The starting design is a helical minibinder of 77 residues that sits against a strand, a helix and the adjoining loops near the C-terminus of its target, a NifU family protein from Eubacteriales. Every structure and every effect on binding described here is a computed prediction, not a measurement.

Target: MNIEEKIRKIIEKKVQPSLLEHEGNIQLVSYEDGICKVRLLGKCSNCPSAMQTLEELIEPPLKEELPEIRKVILIQETNPELLSFAKKILRHEFP

Starting design: SLYGMSKRELIDGILAKFREALDIFGEEPDERVFRALRRYFKYFSLRELRILMGVLIAANPSEQMAIYEFLAEIVLQ

In silico complex, binder last:
Amino acid sequence: MNIEEKIRKIIEKKVQPSLLEHEGNIQLVSYEDGICKVRLLGKCSNCPSAMQTLEELIEPPLKEELPEIRKVILIQETNPELLSFAKKILRHEFP
Amino acid sequence: SLYGMSKRELIDGILAKFREALDIFGEEPDERVFRALRRYFKYFSLRELRILMGVLIAANPSEQMAIYEFLAEIVLQ
């Protein structure tokens, strides 16, 4: 079983039950060189407590089961309107 | 307050946001890129720097990284 499959199993057994109680869920995005990237789904996907959820509910069980994981980072949905506005500033194209 | 920040302070703050985003994504800062960004930002107006810093404060780390990657392409061409 490769490392990503191990991570998905741990998420399913140790992480998802707590998230489902808060009407949220989690998806593994990628794993490389000790860095585990995850995305929150549902009601907490862009909520203010997303980093608290990562630090309290997600990272501890992953690191306990797989100590080779050095860091778990949260991938959040990018707002395309915000990115478009930032690009206008960077191109000197805003009023 | 962004209105009380000098141009140098705004540039330093913007670059600090990019360093924080890179750290979150487990990536090392490329100091050549950061020197180029500092030079690039010197030609921005104070208003442009305030607005960009406000955007970066509101942005999540993924958005901050996307902005950094866009800029890196511009300054490395």
């Amino acid at each position: 079983m490769n490392i990503e499959e191990k991570i998905r199993k741990i998420i399913e057994k140790k992480v998802q039950p707590s998230l489902l109680e808060h009407e949220g869920n989690i998806q593994l995005v990628s794993y490389e060189d000790g860095i585990c990237k995850v995305r929150l789904l549902g009601k907490c996907s862009n909520c203010p407590s997303a980093m608290q959820t990562l630090e309290e509910l997600i990272e501890p069980p992953l690191k306990e089961e797989l100590p080779e994981i050095r860091k778990v980072i949260l991938i959040q949905e990018t707002n395309p309107e915000l990115l478009s506005f930032a690009k206008k500033i960077l191109r000197h194209e805003f009023p | 307050s962004l209105y009380g920040m000098s141009k140098r302070e705004l540039i330093d703050g913007i670059l600090a946001k990019f360093r924080e985003a890179l750290d979150i994504f487990g990536e090392e800062p490329d100091e050549r890129v950061f020197r180029a960004l500092r030079r690039y930002f010197k030609y921005f107006s104070l208003r442009e720097l305030r607005i960009l810093m406000g955007v970066l404060i509101a942005a999540n780390p993924s958005e901050q990284m996307a902005i950094y990657e866009f800029l890196a392409e511009i300054v490395l061409q």

The binder's first helix meets the target strand, with I24 and F25 against target I73 and D23 in a salt bridge with target K71. Its third and fourth helices cover the target helix that runs from L82 to R91, and the loop between them lies beside target Q76 and E77. Each step makes one mutation in the current lead, which at first is this starting design.

Problem: What is the binding outcome of A66V?

Solution: A predicted reduction. A66, in the binder's fourth helix, rests against target L83, and with valine the complex has no reliable placement. The branched side chain may be too bulky here. The current lead stays.

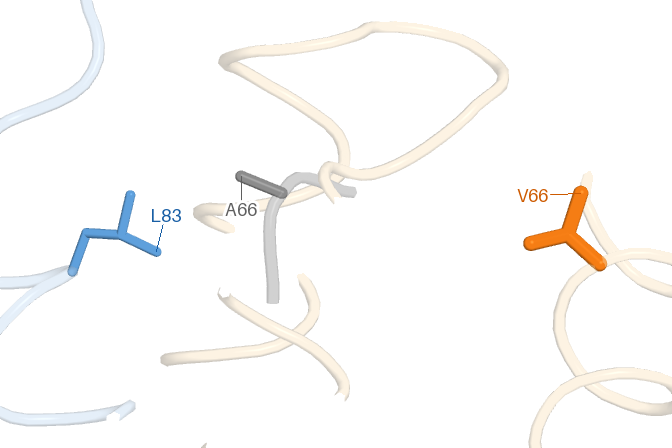
A66V laid onto the earlier design's pose beside target L83, with the old side chain gray, the new one orange and target residues blue. Throughout, dashed lines are the polar contacts of just the one model drawn; some don't hold up in repeat predictions, and the text doesn't count them.

Problem: Does A59G affect how the binder binds the target?

Solution: It seems to: modelled binding weakens. Binder loop residue A59 only grazes target L82, yet the glycine variant cannot be positioned with confidence, perhaps because the loop becomes too flexible. Alanine stays.

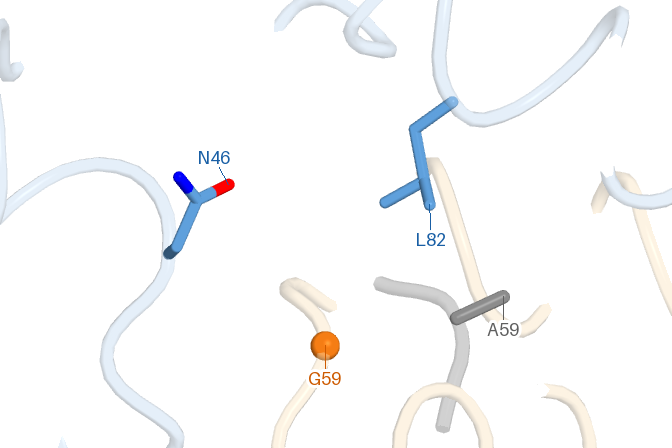
A59G with target N46 and L82.

Problem: Could you say whether A59R is a favourable change?

Solution: No, it is predicted to be unfavourable, and we set it aside. The light touch on target L82 gives way to an uncertain binding arrangement. A long, charged side chain probably fits poorly beside that leucine.

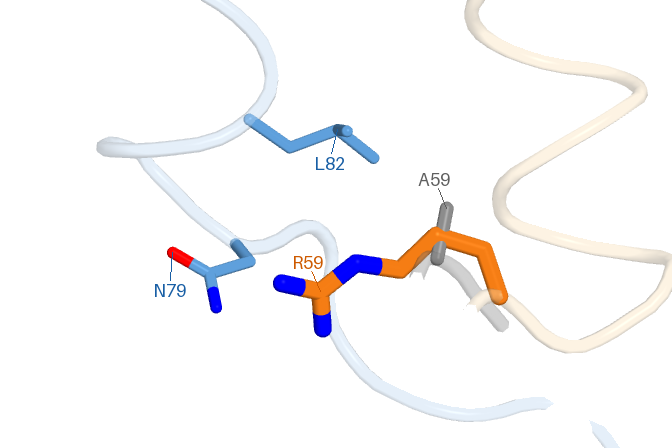
A59R with target N79 and L82.

Problem: Does the E63Q variant hold onto the target as well as before?

Solution: No, it is expected to hold on less well. E63, in the fourth helix, lies against target T78 and L82 and hydrogen-bonds to the backbone of N79. Glutamine yields no dependable pose, which suggests that the charged carboxylate is the better partner for that backbone. We keep glutamate.

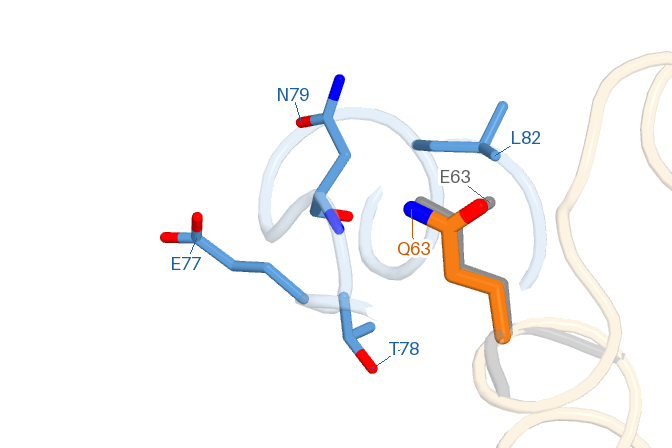
E63Q laid onto the earlier pose, with target E77, T78, N79 and L82.

Problem: After A59L, does the binder bind more or less avidly?

Solution: Less avidly, by prediction, so the current lead stands. Leucine might seem a natural partner for target L82, but the pose becomes uncertain. Since glycine and arginine also lose, this loop position appears to need something small that still restrains the backbone.

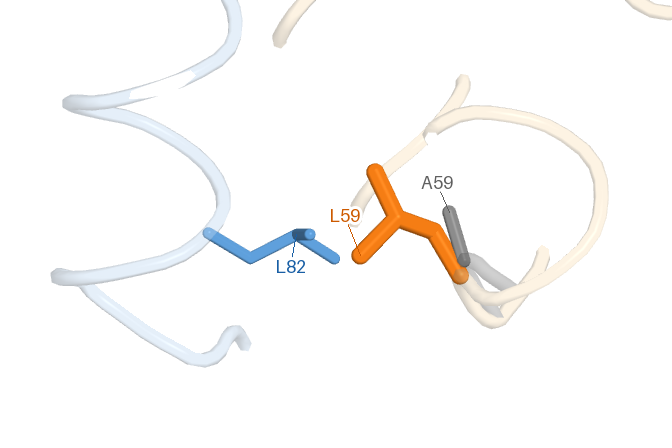
A59L laid onto the earlier pose, with target L82.

Problem: How does predicted affinity change with N60Y?

Solution: Predicted affinity falls. Binder loop residue N60 leans on target Q76 and hydrogen-bonds to the backbone of E77. With tyrosine no convincing arrangement emerges, possibly because a large ring cannot reproduce that short polar link. Asparagine remains.

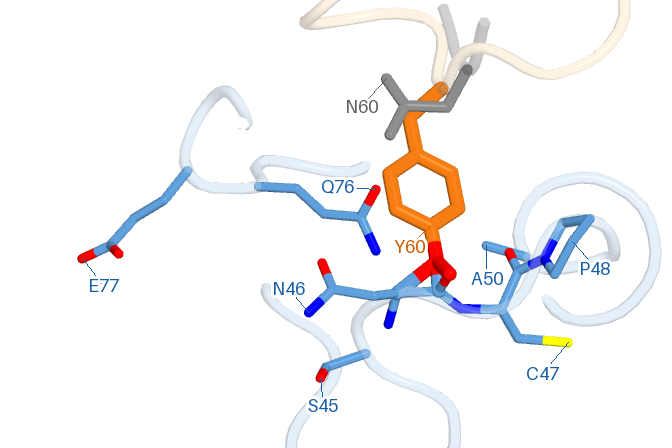
N60Y with target residues including N46, Q76 and E77.

Problem: What is the binding outcome of S62T?

Solution: A predicted improvement. S62, in the fourth helix, only brushes target I75, Q76 and T78. Threonine hydrogen-bonds to the backbone of Q76 and packs against T78, so its extra methyl group plausibly adds surface while orienting the hydroxyl. This variant becomes the current lead.

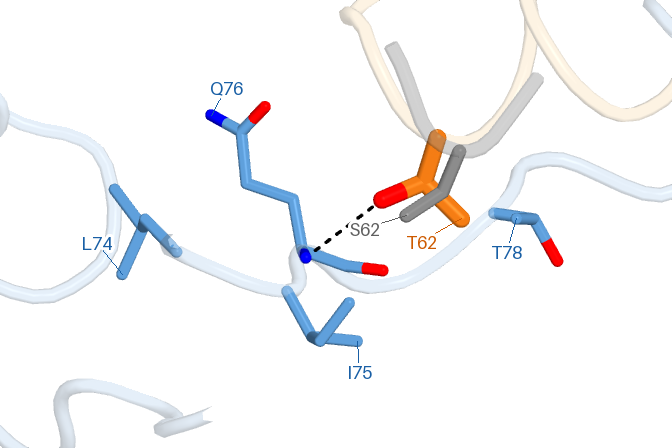
S62T with target L74, I75, Q76 and T78.

Problem: Can you tell me whether F70Y affects binding?

Solution: It seems to: modelled binding improves greatly. F70, in the fourth helix, lies against target K87, L90 and R91. Tyrosine keeps the packing with K87 and L90 and forms a hydrogen bond to R91, so its hydroxyl likely suits this polar rim of a hydrophobic patch. Elsewhere, binder A59 settles onto target L82 and binder T62 onto target Q76. We carry F70Y forward with S62T.

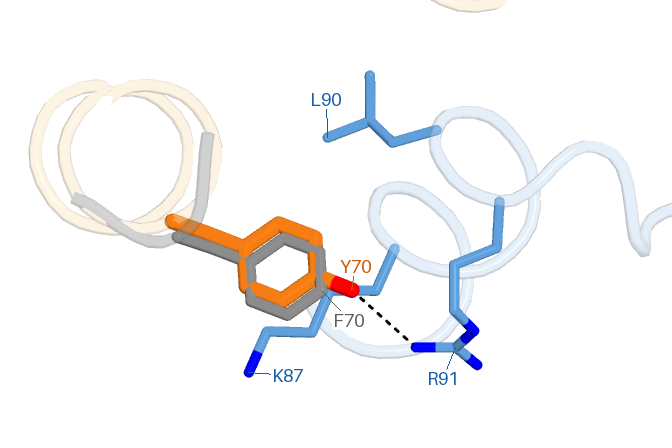
F70Y with target K87, L90 and R91.

Problem: Would you call G26N a favourable change?

Solution: Yes, favourable in the prediction. G26, in the loop after the binder's first helix, scarcely reaches target K71, whereas asparagine rests against it. Supplying a side chain probably extends this edge of the interface. G26N joins the current lead.

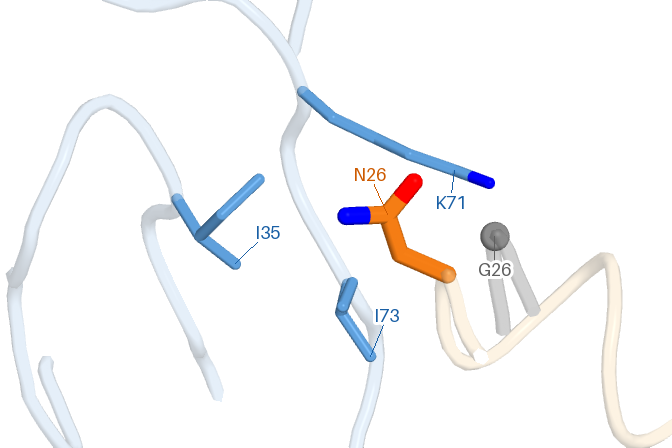
G26N with target I35, K71 and I73.

Problem: Does the E63M variant still hold on as well?

Solution: No, it is expected to hold on far less well, and it is dropped. Methionine retains the packing with target T78, L82 and L83 but loses the hydrogen bond to the N79 backbone. Binder A59 also loses its packing against target L82, as does binder I67 against L83. Together with E63Q, this suggests that the carboxylate matters beyond the space it fills.

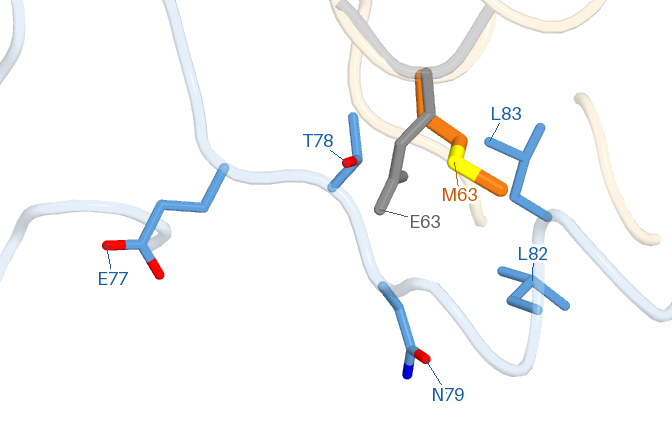
E63M with target E77, T78, N79, L82 and L83.

Problem: After F41V, is binding more or less avid?

Solution: Apparently neither; computed binding looks unchanged. F41, in the second helix, only skims target L90, and valine makes no consistent contact, while binder Y70 gains packing against target R91. The position seems peripheral, and the current lead keeps phenylalanine.

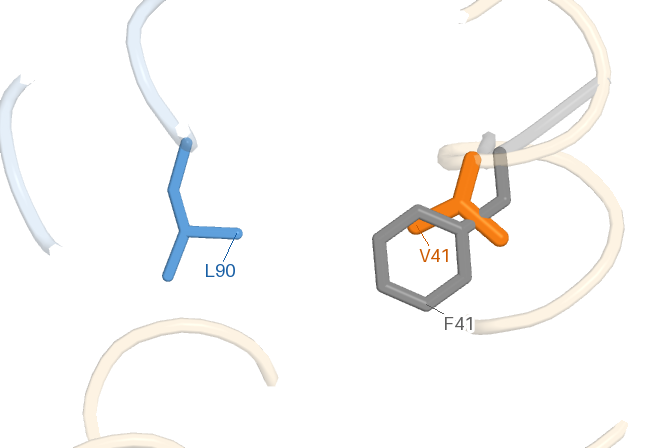
F41V with target L90.

Problem: What happens to predicted affinity with D23Y?

Solution: Predicted affinity holds steady. In the current lead, D23 of the first helix hydrogen-bonds to target K71 through its own backbone. Tyrosine does the same, which may be why the swap matters so little. It is not adopted.

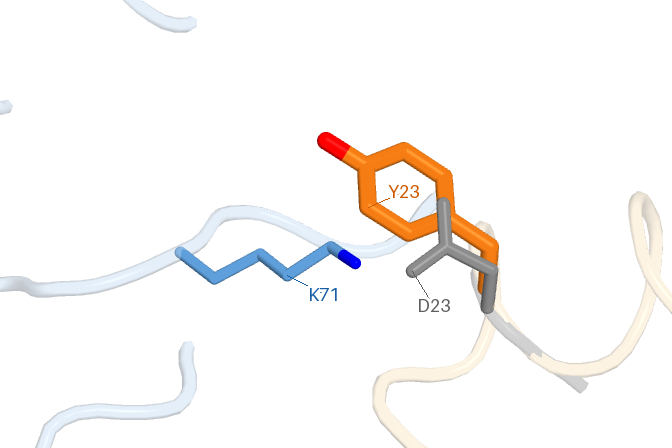
D23Y with target K71.

Problem: What binding outcome follows from N60S?

Solution: A large predicted reduction. Asparagine's packing against target Q76 and its hydrogen bond to the E77 backbone dwindle to glancing contacts. Serine is probably too short and tyrosine too large to stand in for it, so N60 stays.

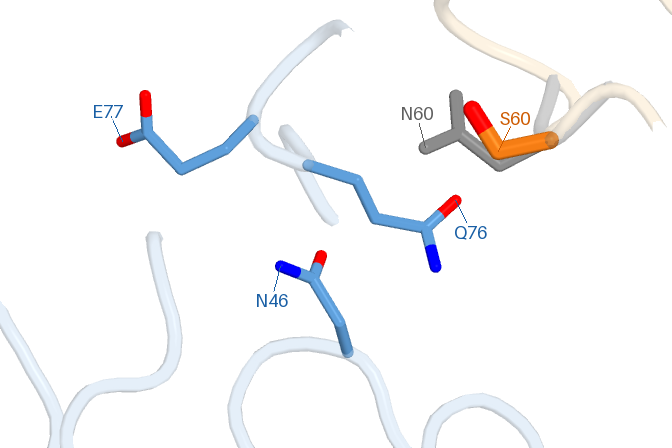
N60S with target N46, Q76 and E77.

Problem: Does I51V affect how the binder binds?

Solution: It doesn't appear to in the modelled complex. Either residue at this third-helix position nestles against target F85, I89 and F94, and with valine, binder E48 also packs against F94. The hydrophobic cluster seems to tolerate a slightly smaller partner. The current lead is unchanged.

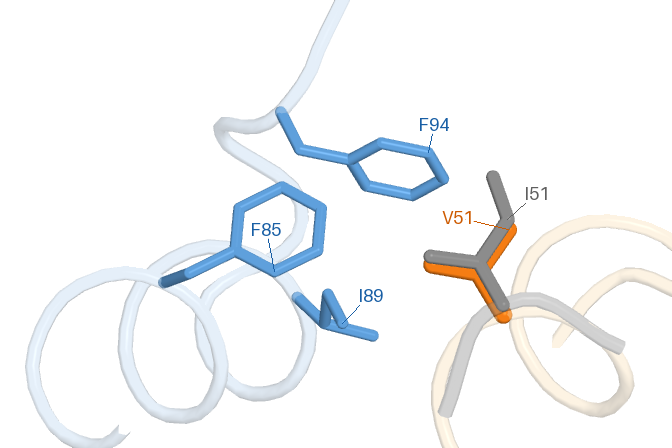
I51V with target F85, I89 and F94.

Problem: May I ask whether D23E is favourable for binding?

Solution: It is predicted to be neutral, neither favourable nor harmful. The backbone hydrogen bond to target K71 persists, as it does with tyrosine, again suggesting that the side chain contributes little. Aspartate remains.

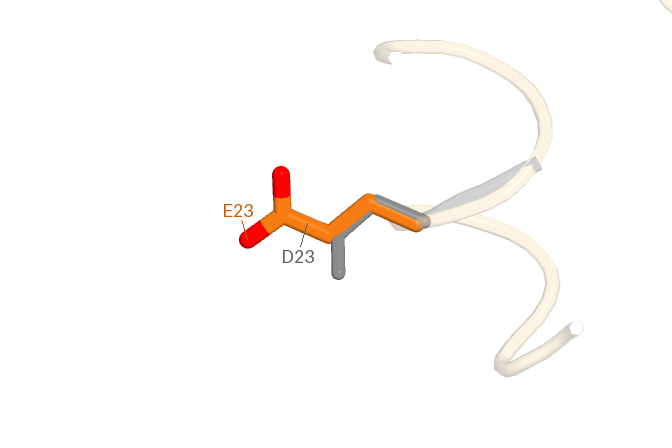
D23E, with no target residue close enough to be drawn.

Problem: Does the L52I variant hold the target as well as before?

Solution: Yes, just as well, by prediction. L52, in the third helix, contacts target L90. Isoleucine reaches I89 too, and binder F41 now packs against L90. These added contacts bring no clear gain, for reasons the contacts do not reveal, and we keep leucine.

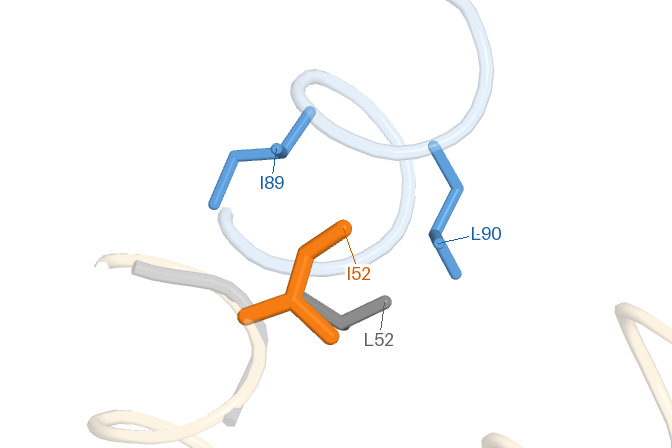
L52I with target I89 and L90.

Problem: After V55I, does the binder bind more or less avidly?

Solution: Neither, it seems; predicted binding is about the same. V55, in the third helix, sits against target L82 and F85, and isoleucine additionally meets A86. Valine may already cover this patch adequately. This step leaves the current lead in place.

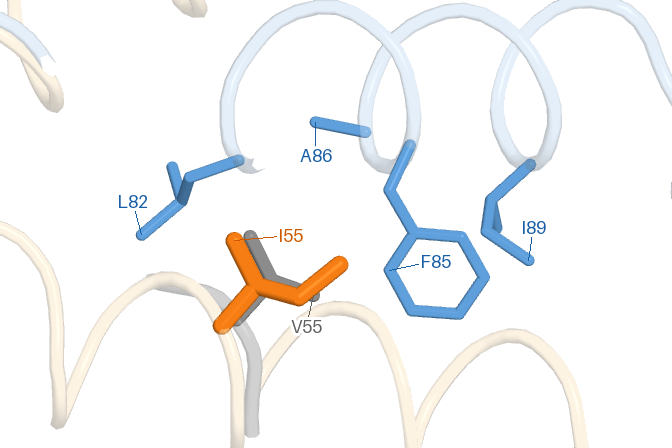
V55I with target L82, F85, A86 and I89.

The best design of the series carries S62T, F70Y and G26N. Its interface is modelled with confidence, and it is predicted to bind far better than the starting design.

Final design: SLYGMSKRELIDGILAKFREALDIFNEEPDERVFRALRRYFKYFSLRELRILMGVLIAANPTEQMAIYEYLAEIVLQ

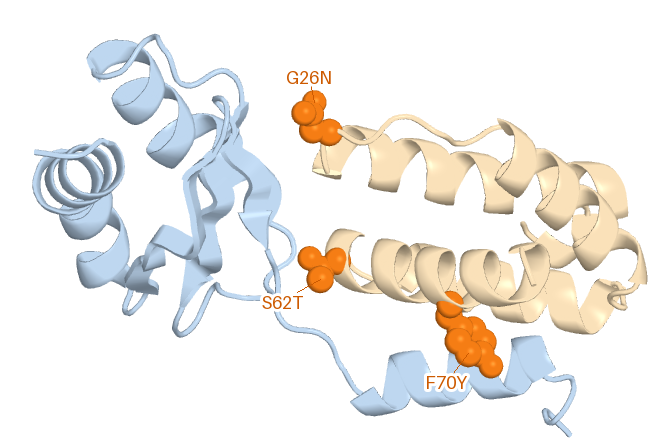
The whole final complex, with the target pale blue, the binder pale orange and the side chains that differ from the start as orange spheres.

So what does this target want from a binder? The predictions favour a hydrophobic face against target L82, L83, F85, A86, I89 and L90, supplied by binder positions 51, 52, 55, 66, 67 and 71. Modest aliphatic swaps are tolerated at 51, 52 and 55, while alanine is preferred at 66 and at loop position 59. At binder position 70, tyrosine offers both a ring for packing and a hydrogen bond to target R91.

They also favour polar side chains that reach the backbone of the target loop: asparagine at binder position 60 for target E77, threonine at 62 for Q76 and glutamate at 63 for N79. Asparagine at 26 helps beside target K71, whereas binder positions 23 and 41 accept the replacements tried. The changes to avoid, by these predictions, are added bulk at 59 or 66, glycine at 59, and substitutions that disturb the hydrogen bonds made by N60 and E63.